# Swapping side chains on a nanobody against a bacterial repeat domain

A lone tryptophan lies among the serines, threonines and cysteines of a site built from strands and loops. The site belongs to a bacterial repeat domain-containing protein from Myxococcia, and the binder is a 121-residue nanobody.

Target, possibly a single domain of the protein: MTAALTLTATGRAGETVSSTPAGLSVPVGTTGSASFAVGTSITLRATNGRSVIWSGVCSSGGAKTPSCTFTLNAASSETANVQ

Starting nanobody: QVQLVETGGGLVQPGGSLRLSCAASGFTIRVKEYGWARQVPGKGLEWVSYIIHDGDTLYQDSVKGRFTISRDNAKSTVYLQMNSLKPEDTAVYYCATLVTYEGSNRAHLSWGQGTQVTVSS

Co-folded model of the target and the binder:
């Protein structure tokens, strides 16, 4: 079974937010979507080691952190505000 | 609720070392990332180092080569070895964990109460 992850990247122009495992590479100012197997552990990071404010399925609660890791069990959405 | 207990802060001279520890506990939690952030006087909270689920480590440029993050998953504990300490490392250091509770798809960041590190002659 697969589930979709929709990722919206905002904030610092010229940066990209990517997933591990590969499937998403979303430039700031855009929204991307990809499907992964249910139960996949997904880590999101921005280019150039940028801090990000994460909101959605994975939340930093307003804090600026370098990554956000979660398990994709159902269709989910995320916003990454790159700093 | 997750509970985080930091230890190991203190006063140290420039060039010295300290080792911070933080143990996480709470009913039915899964820790996805461990990390350290610091509040430098007059500045906002900044991340220092993180270790993610697969064991990969991340460091802020200003601490690379001097600080080492590690974890003991059996004890839900994260450590920060701080070597070659400088006055600009003076801050309150906070343990951070990114956790998921059993039965939840969502992950969220939790913080400890902080431990003071002072680097001064």
């Amino acid at each position: 079974m697969t589930a979709a992850l929709t990722l919206t990247a905002t904030g610092r122009a010229g940066e990209t937010v990517s997933s591990t495992p590969a499937g998403l590479s979303v430039p700031v100012g855009t929204t991307g979507s990809a499907s992964f197997a249910v139960g996949t552990s997904i880590t999101l990071r921005a280019t150039n080691g940028r801090s990000v404010i994460w909101s959605g399925v994975c939340s930093s609660g307003g804090a600026k952190t370098p990554s956000c890791t979660f398990t994709l069990n159902a269709a989910s959405s995320e916003t990454a505000n790159v700093q | 609720q997750v509970q985080l207990v930091e230890t190991g802060g203190g006063l140290v001279q420039p060039g010295g070392s300290l080792r911070l520890s933080c143990a996480a506990s709470g009913f039915t939690i899964r820790v996805k990332e461990y990390g350290w952030a610091r509040q430098v006087p007059g500045k906002g909270l900044e991340w220092v180092s993180y270790i993610i689920h697969d064991g990969d480590t991340l460091y802020q440029d200003s601490v690379k080569g001097r600080f080492t993050i590690s974890r003991d998953n059996a004890k839900s504990t994260v450590y920060l070895q701080m070597n070659s300490l400088k006055p600009e490392d003076t801050a309150v250091y906070y343990c951070a964990t990114l956790v998921t509770y059993e039965g939840s798809n969502r992950a969220h960041l939790s913080w400890g109460q902080g431990t003071q590190v002072t680097v001064s002659s």

Every structure and binding effect here is a computer prediction, not a measurement. Residues are numbered sequentially along each chain, without an antibody numbering scheme. All swaps are in the nanobody, and each variant is built on and compared with the baseline, the best design so far.

## Variant 1

What does p.Lys32Leu/p.Asp56Val/p.Leu98Arg do to the starting design?

Result: It outperforms the start in silico and becomes the baseline. In CDR3, Leu98 rests against the target's Cys58, Cys68 and Thr69. Arg98 keeps the cysteine contacts and adds hydrogen bonds to target Thr65 and the backbone of Ser59 and Ser67. In CDR1, Leu32 still lies against target Thr69, while the bond to Thr71 passes from the binder's Lys32 to its Arg30. In CDR2, Val56 gives up the salt bridge to target Arg45. The swaps arrive together, so this variant cannot apportion credit.

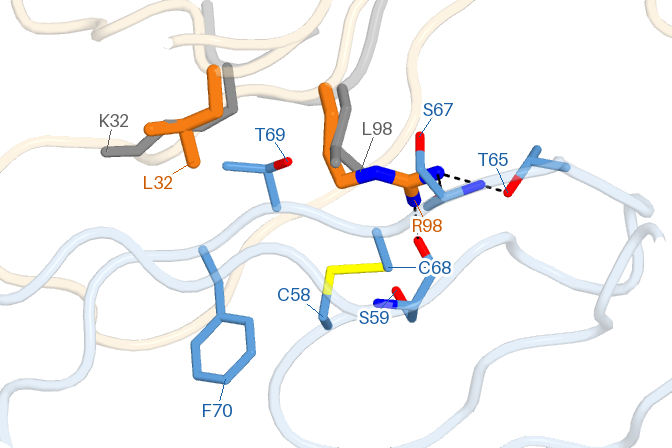
Swaps p.Leu98Arg and p.Lys32Leu near target Cys58, Cys68 and Thr69, with old side chains gray, new ones orange and target residues blue. Only one of the repeated predictions is pictured each time, with dashes for its possible hydrogen bonds; the text follows the consensus of the predictions, so the two can differ.

## Variant 2

What happens when p.Leu32Lys restores the original CDR1 residue?

Result: The variant scores far below the baseline. Lys32 retains contact with target Thr69 and recovers the hydrogen bond to Thr71, but the binder's Arg30 loses its own bond there. Leucine probably suits this spot because it covers the threonine without burying a charge or competing with Arg30.

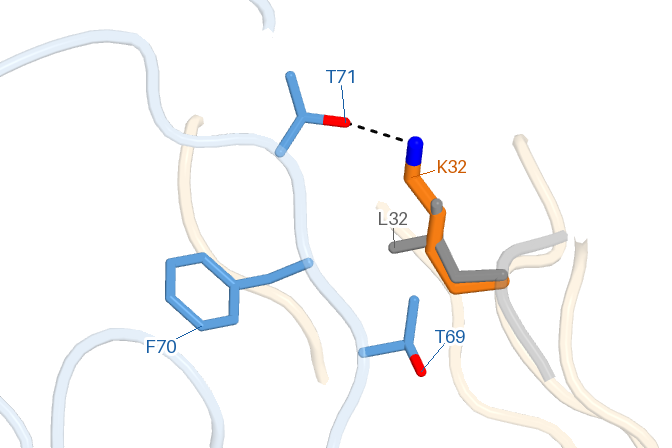
Swap p.Leu32Lys beside target Thr69, Phe70 and Thr71.

## Variant 3

How does p.Tyr50Met fare in CDR2?

Result: It is predicted to be neutral, and the baseline stands. Tyr50 lies across target Thr65 and Pro66, whereas methionine reaches only the proline. Nearby, the binder's His53 gains contact with target Ser41, while Glu33 and Ile52 lose some packing. A flexible nonpolar chain can apparently substitute for the ring.

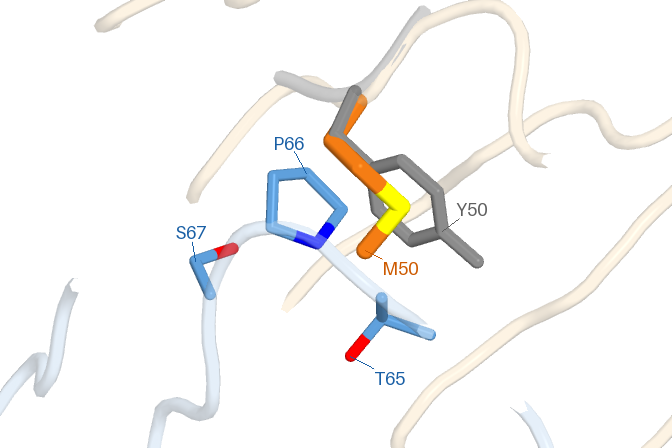
Swap p.Tyr50Met beside target Thr65 and Pro66.

## Variant 4

What follows from p.Glu33Ile/p.Ala107His/p.His108Tyr?

Result: The combination underperforms badly in silico. No reliable binding arrangement emerges. In the baseline, CDR1's Glu33 hydrogen-bonds to target Ser67 and Thr69, and CDR3's Ala107 pairs its backbone with target Val57 and Ser59 while nestling against Cys58 and Phe70. His108 only grazes target Ser59. Lost polar bonds or crowding at position 107 could each be responsible.

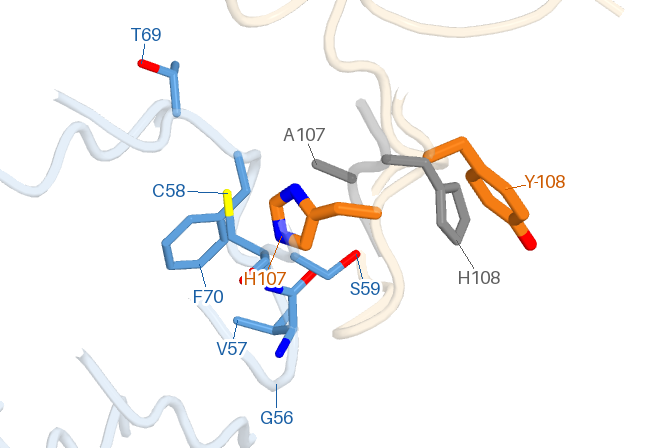
Swaps p.Ala107His and p.His108Tyr, laid onto the earlier pose near target Val57, Cys58, Ser59 and Phe70.

## Variant 5

What is the effect of p.Glu33Ala alone?

Result: It is predicted to be strongly deleterious. The nanobody no longer settles convincingly on the target. Glu33 lies along target Ser67, Cys68 and Thr69, bonding to both hydroxyls and to the Thr69 backbone. Alanine has neither the reach nor the acceptor oxygens, which suggests that the carboxylate anchors the binder.

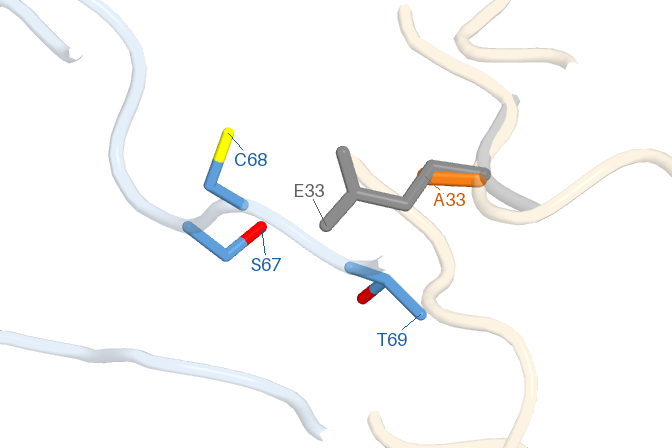
Swap p.Glu33Ala, laid onto the earlier pose beside target Ser67, Cys68 and Thr69.

## Variant 6

How does p.Glu33Leu/p.Leu58Trp/p.Ala107Thr compare?

Result: It scores far below the baseline. Its placement on the target is uncertain. Leucine cannot make Glu33's hydrogen bonds, tryptophan adds bulk where CDR2's Leu58 meets target Pro66, and threonine adds a branch where Ala107 meets target Phe70. Losing the glutamate may be enough, so the other swaps cannot be judged.

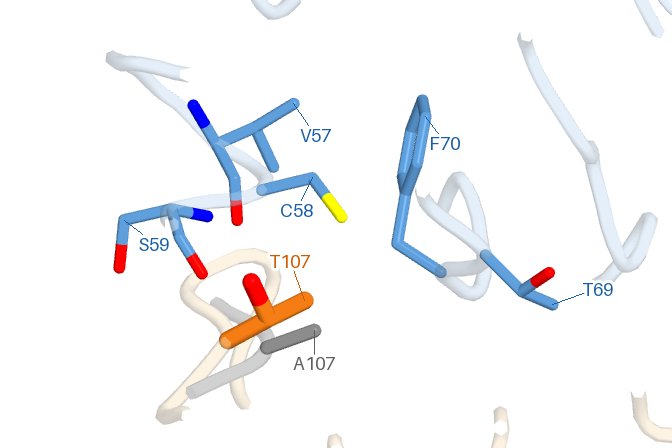
Swap p.Ala107Thr, laid onto the earlier pose near target Val57, Cys58 and Phe70.

## Variant 7

What does p.Arg98Asn do in CDR3?

Result: The swap underperforms by a wide margin in silico. Asparagine bonds to the backbone of target Thr69 but loses arginine's cysteine packing and its bonds to Ser59, Thr65 and Ser67. The binder's Glu33 also loses part of its hold, and gains elsewhere, including a bond from Trp47 to target Ser51, do not compensate. Asparagine seems too short to span this region.

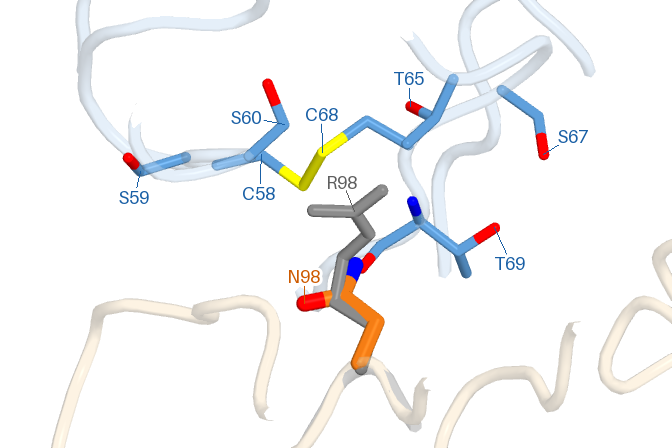
Swap p.Arg98Asn among target Cys58, Ser59, Thr65, Ser67, Cys68 and Thr69.

## Variant 8

What about p.Arg106Thr, further along CDR3?

Result: The variant scores level with the baseline, so Arg106 stays. A hydrogen bond to the backbone of target Gly56 gives way to packing against Val57. Either the exchange is even or neither contact contributes much.

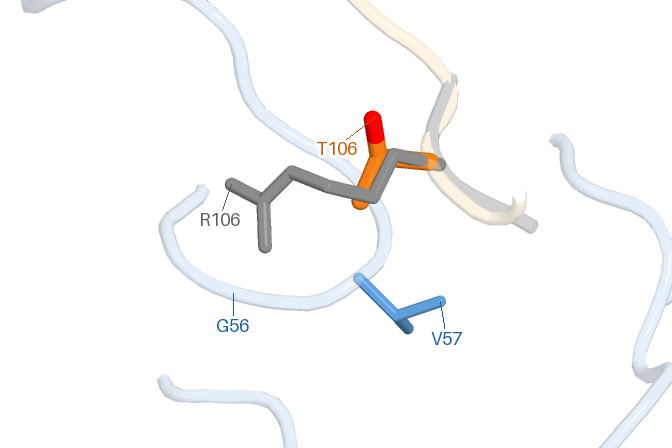
Swap p.Arg106Thr beside target Gly56 and Val57.

## Variant 9

What comes of p.Val31Ile in CDR1?

Result: It is predicted to be beneficial and joins the baseline. Neither residue touches the target consistently, so contacts do not explain the gain. The extra carbon might help settle the loop carrying the binder's Leu32 and Glu33.

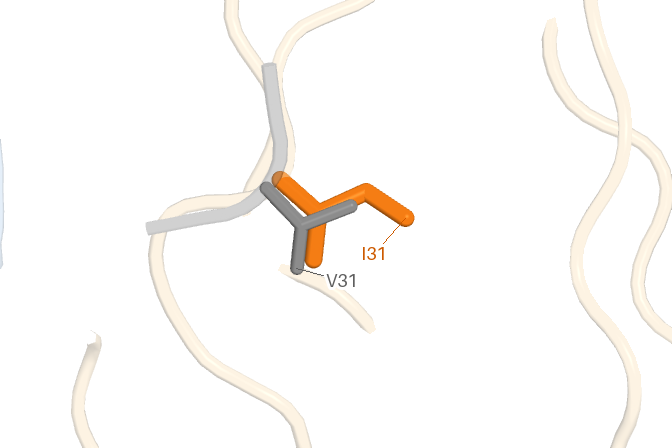
Swap p.Val31Ile, with no target residue close enough to draw.

## Variant 10

How does p.Tyr50Val/p.Ile52Gln/p.Arg98Ser perform?

Result: It scores far below the baseline. The model finds no dependable placement. Valine shortens the side chain covering target Thr65 and Pro66, glutamine puts a polar group where Ile52 meets target Thr69, and serine lacks Arg98's reach. The last echoes variant 7, though any of these swaps could contribute.

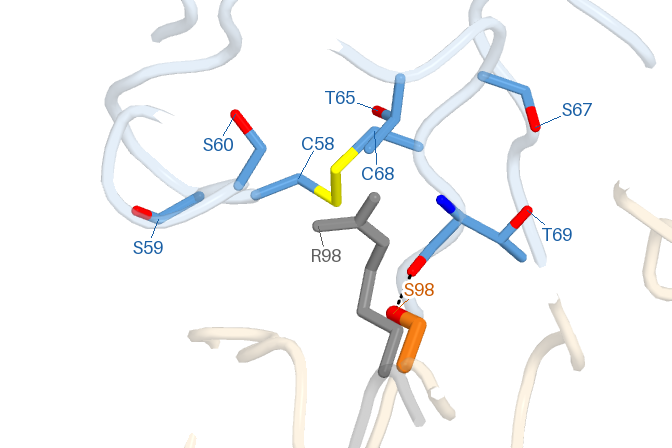
Swap p.Arg98Ser near target Cys58, Ser59, Ser67 and Cys68.

## Variant 11

What does p.Thr28Gly change in CDR1?

Result: The swap is predicted to be neutral and is not kept. Neither residue has a lasting target contact. The binder's Leu109 regains a backbone bond to target Ser59 that was lost in variant 1, with no evident benefit.

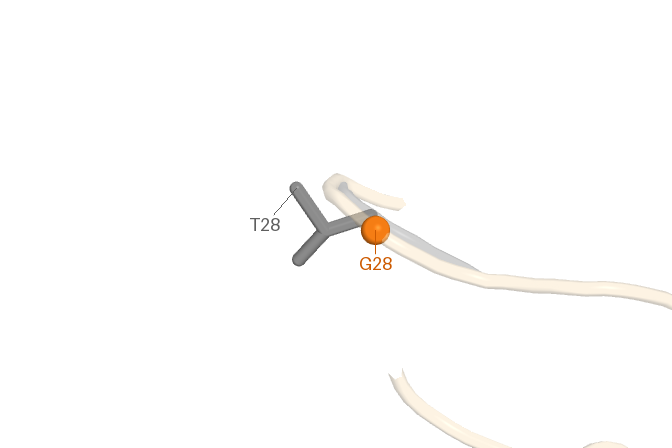
Swap p.Thr28Gly, with no target residue within drawing range.

## Variant 12

How does CDR2 respond to p.Tyr50Leu?

Result: The variant underperforms severely in silico. Leucine keeps target Pro66 and loses Thr65, while the framework's Trp47 and Trp111 pick up contacts with target Ser51 and Ala63. Methionine loses Thr65 too without a penalty, so that loss alone cannot explain the drop. Leucine's branched shape may fit less well than a flat ring or a flexible chain.

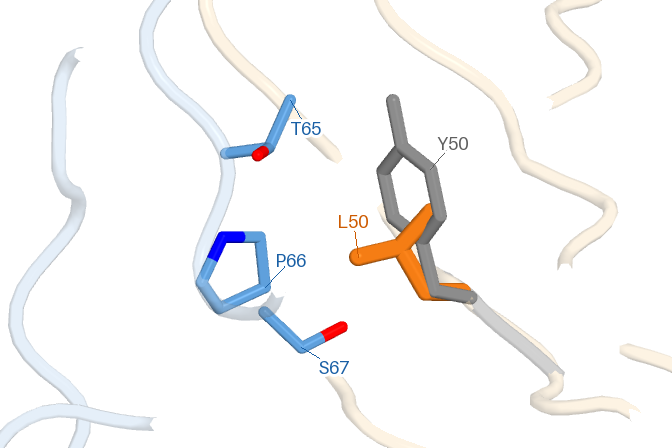
Swap p.Tyr50Leu beside target Thr65 and Pro66.

## Variant 13

What is the effect of p.His53Phe in CDR2?

Result: It scores above the baseline and is carried forward. Both rings lie against target Ser41 and Thr69, so the partners are unchanged. The larger, less polar phenyl ring plausibly covers them better and is easier to strip of water.

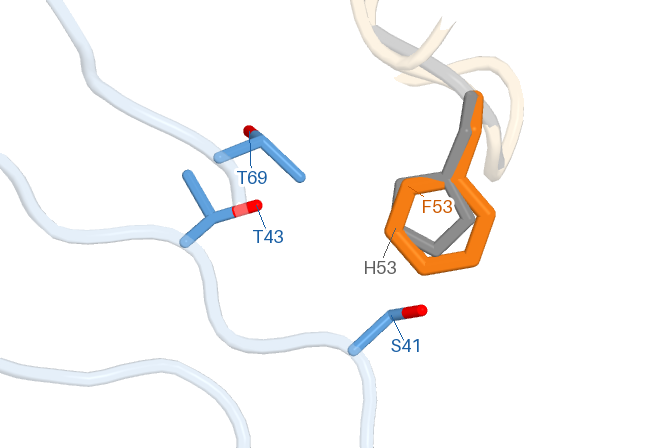
Swap p.His53Phe near target Ser41, Thr43 and Thr69.

## Variant 14

What happens with p.Glu33Gly/p.Val56Trp/p.Leu58Tyr?

Result: The set is predicted to be highly deleterious. No trustworthy complex forms in the model. Glycine removes the side chain that bonds to target Ser67 and Thr69. Large rings replace the binder's Val56, which has no regular target contact, and Leu58, which meets target Pro66. Their effect cannot be separated from the loss of Glu33.

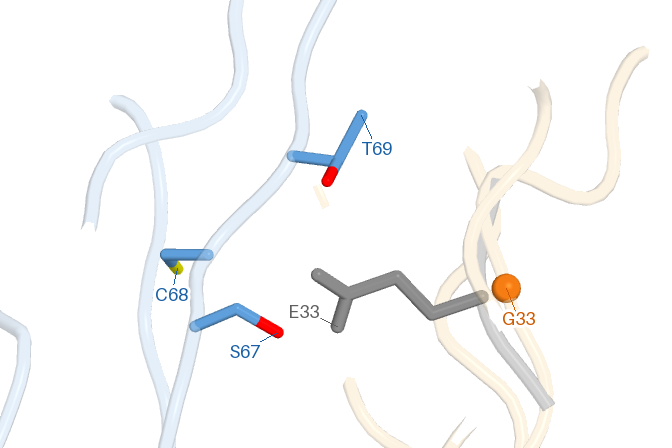
Swap p.Glu33Gly, laid onto the earlier pose beside target Ser67, Cys68 and Thr69.

## Variant 15

How does p.Ala107Ser fare in CDR3?

Result: It ties with the baseline in silico, and alanine remains. Serine preserves the backbone pairing with target Val57 and Ser59 and the Phe70 contact, loses Cys58, and adds a bond to the Thr69 backbone. Meanwhile, the binder's Arg98 trades its bonds to target Thr65 and Ser67 for packing on Thr69. A small hydroxyl seems to fit, with gains and losses cancelling.

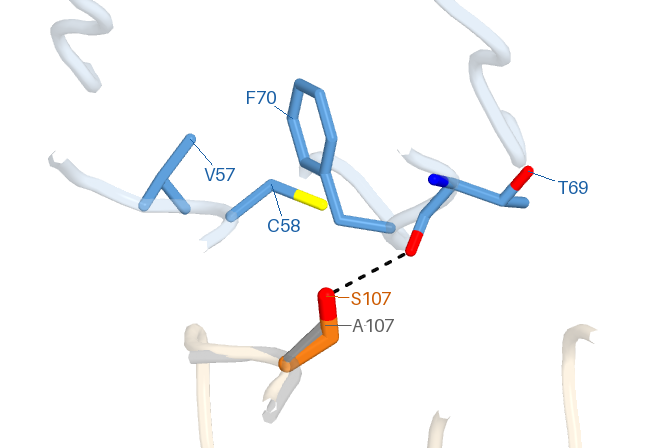
Swap p.Ala107Ser near target Val57, Cys58, Thr69 and Phe70.

## Variant 16

What does the charge reversal p.Arg98Glu do?

Result: The variant scores far below the baseline. Its binding position cannot be predicted with confidence. Arginine can donate hydrogen bonds to the backbone carbonyls of target Ser59 and Ser67. Glutamate is a shorter acceptor that would probably be repelled there, and perhaps by the binder's own Glu33.

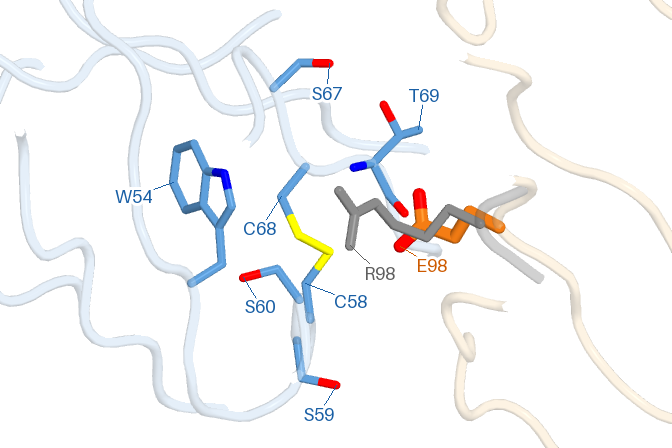
Swap p.Arg98Glu, laid onto the earlier pose near target Trp54, Cys58, Ser59 and Ser67.

## Variant 17

What follows from p.Thr100Ser in CDR3?

Result: The predicted effect is neutral, leaving the baseline in place. Neither side chain stays in touch with the target, so removing a methyl group probably changes little.

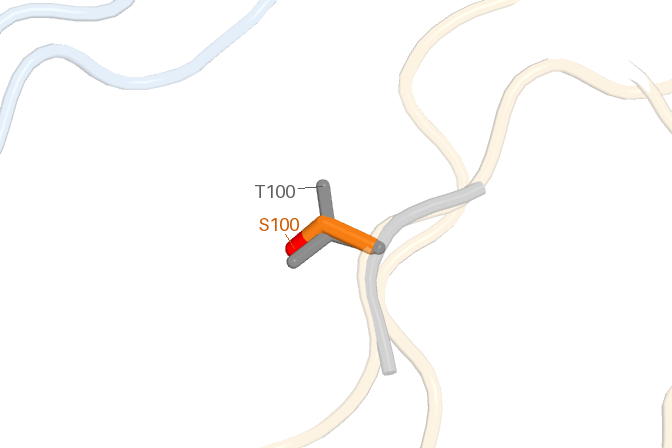
Swap p.Thr100Ser, with no target residue near enough to show.

## Variant 18

How does p.Glu33Tyr compare?

Result: It underperforms heavily in silico. The prediction yields no credible docking. Tyrosine can hydrogen-bond, but its hydroxyl on a bulky ring probably cannot reproduce the carboxylate's bonds to target Ser67 and Thr69.

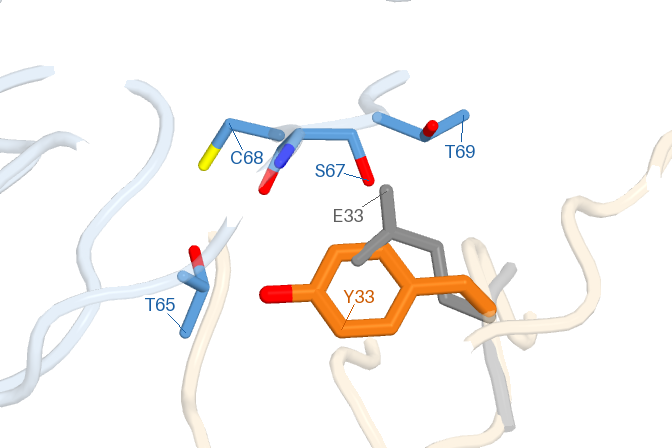
Swap p.Glu33Tyr, laid onto the earlier pose near target Thr65, Ser67, Cys68 and Thr69.

## The best design

Variant 13 is the overall best, carrying p.Val31Ile/p.Lys32Leu/p.His53Phe/p.Asp56Val/p.Leu98Arg. It far outperforms the start in silico, and its interface is predicted with confidence.

Final nanobody: QVQLVETGGGLVQPGGSLRLSCAASGFTIRILEYGWARQVPGKGLEWVSYIIFDGVTLYQDSVKGRFTISRDNAKSTVYLQMNSLKPEDTAVYYCATRVTYEGSNRAHLSWGQGTQVTVSS

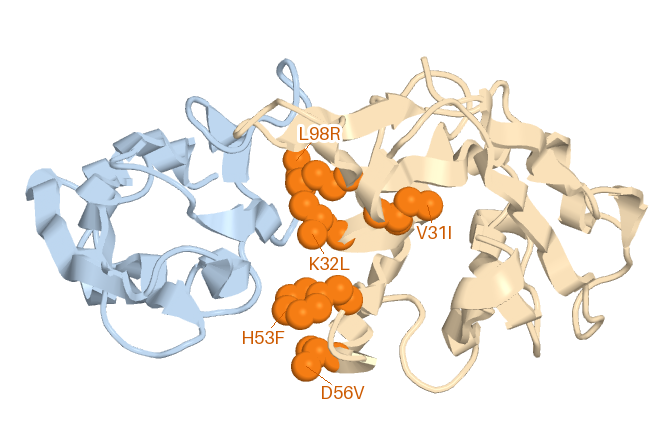
The whole final complex, with the target pale blue, the binder pale orange and side chains that differ from the start as orange spheres.

## What this target wants

The predictions favor a polar core with nonpolar packing around it. The binder's Glu33 bonds to target Ser67 and Thr69, and every variant lacking it loses a reliable placement. Position 98 favors arginine, long enough to lie against target Cys58 and Cys68 and donate hydrogen bonds to the nearby backbone. Position 107 accepts alanine or serine while pairing its backbone with target Val57 and Ser59. Larger residues there appear only alongside the loss of Glu33, so their effect is unknown.

Around this core, the predictions favor the binder's Leu32 and Phe53 against target Thr69, with Arg30 bonding to Thr71. Target Pro66 is covered by the binder's Trp47, Leu58 and Tyr50, where methionine also serves. Binder position 31 prefers isoleucine despite making no steady contact, and positions 28, 100 and 106 tolerate the swaps tried.

The predictions argue against replacing the binder's Glu33, putting a short or acidic side chain at 98, and using lysine at 32 or leucine at 50.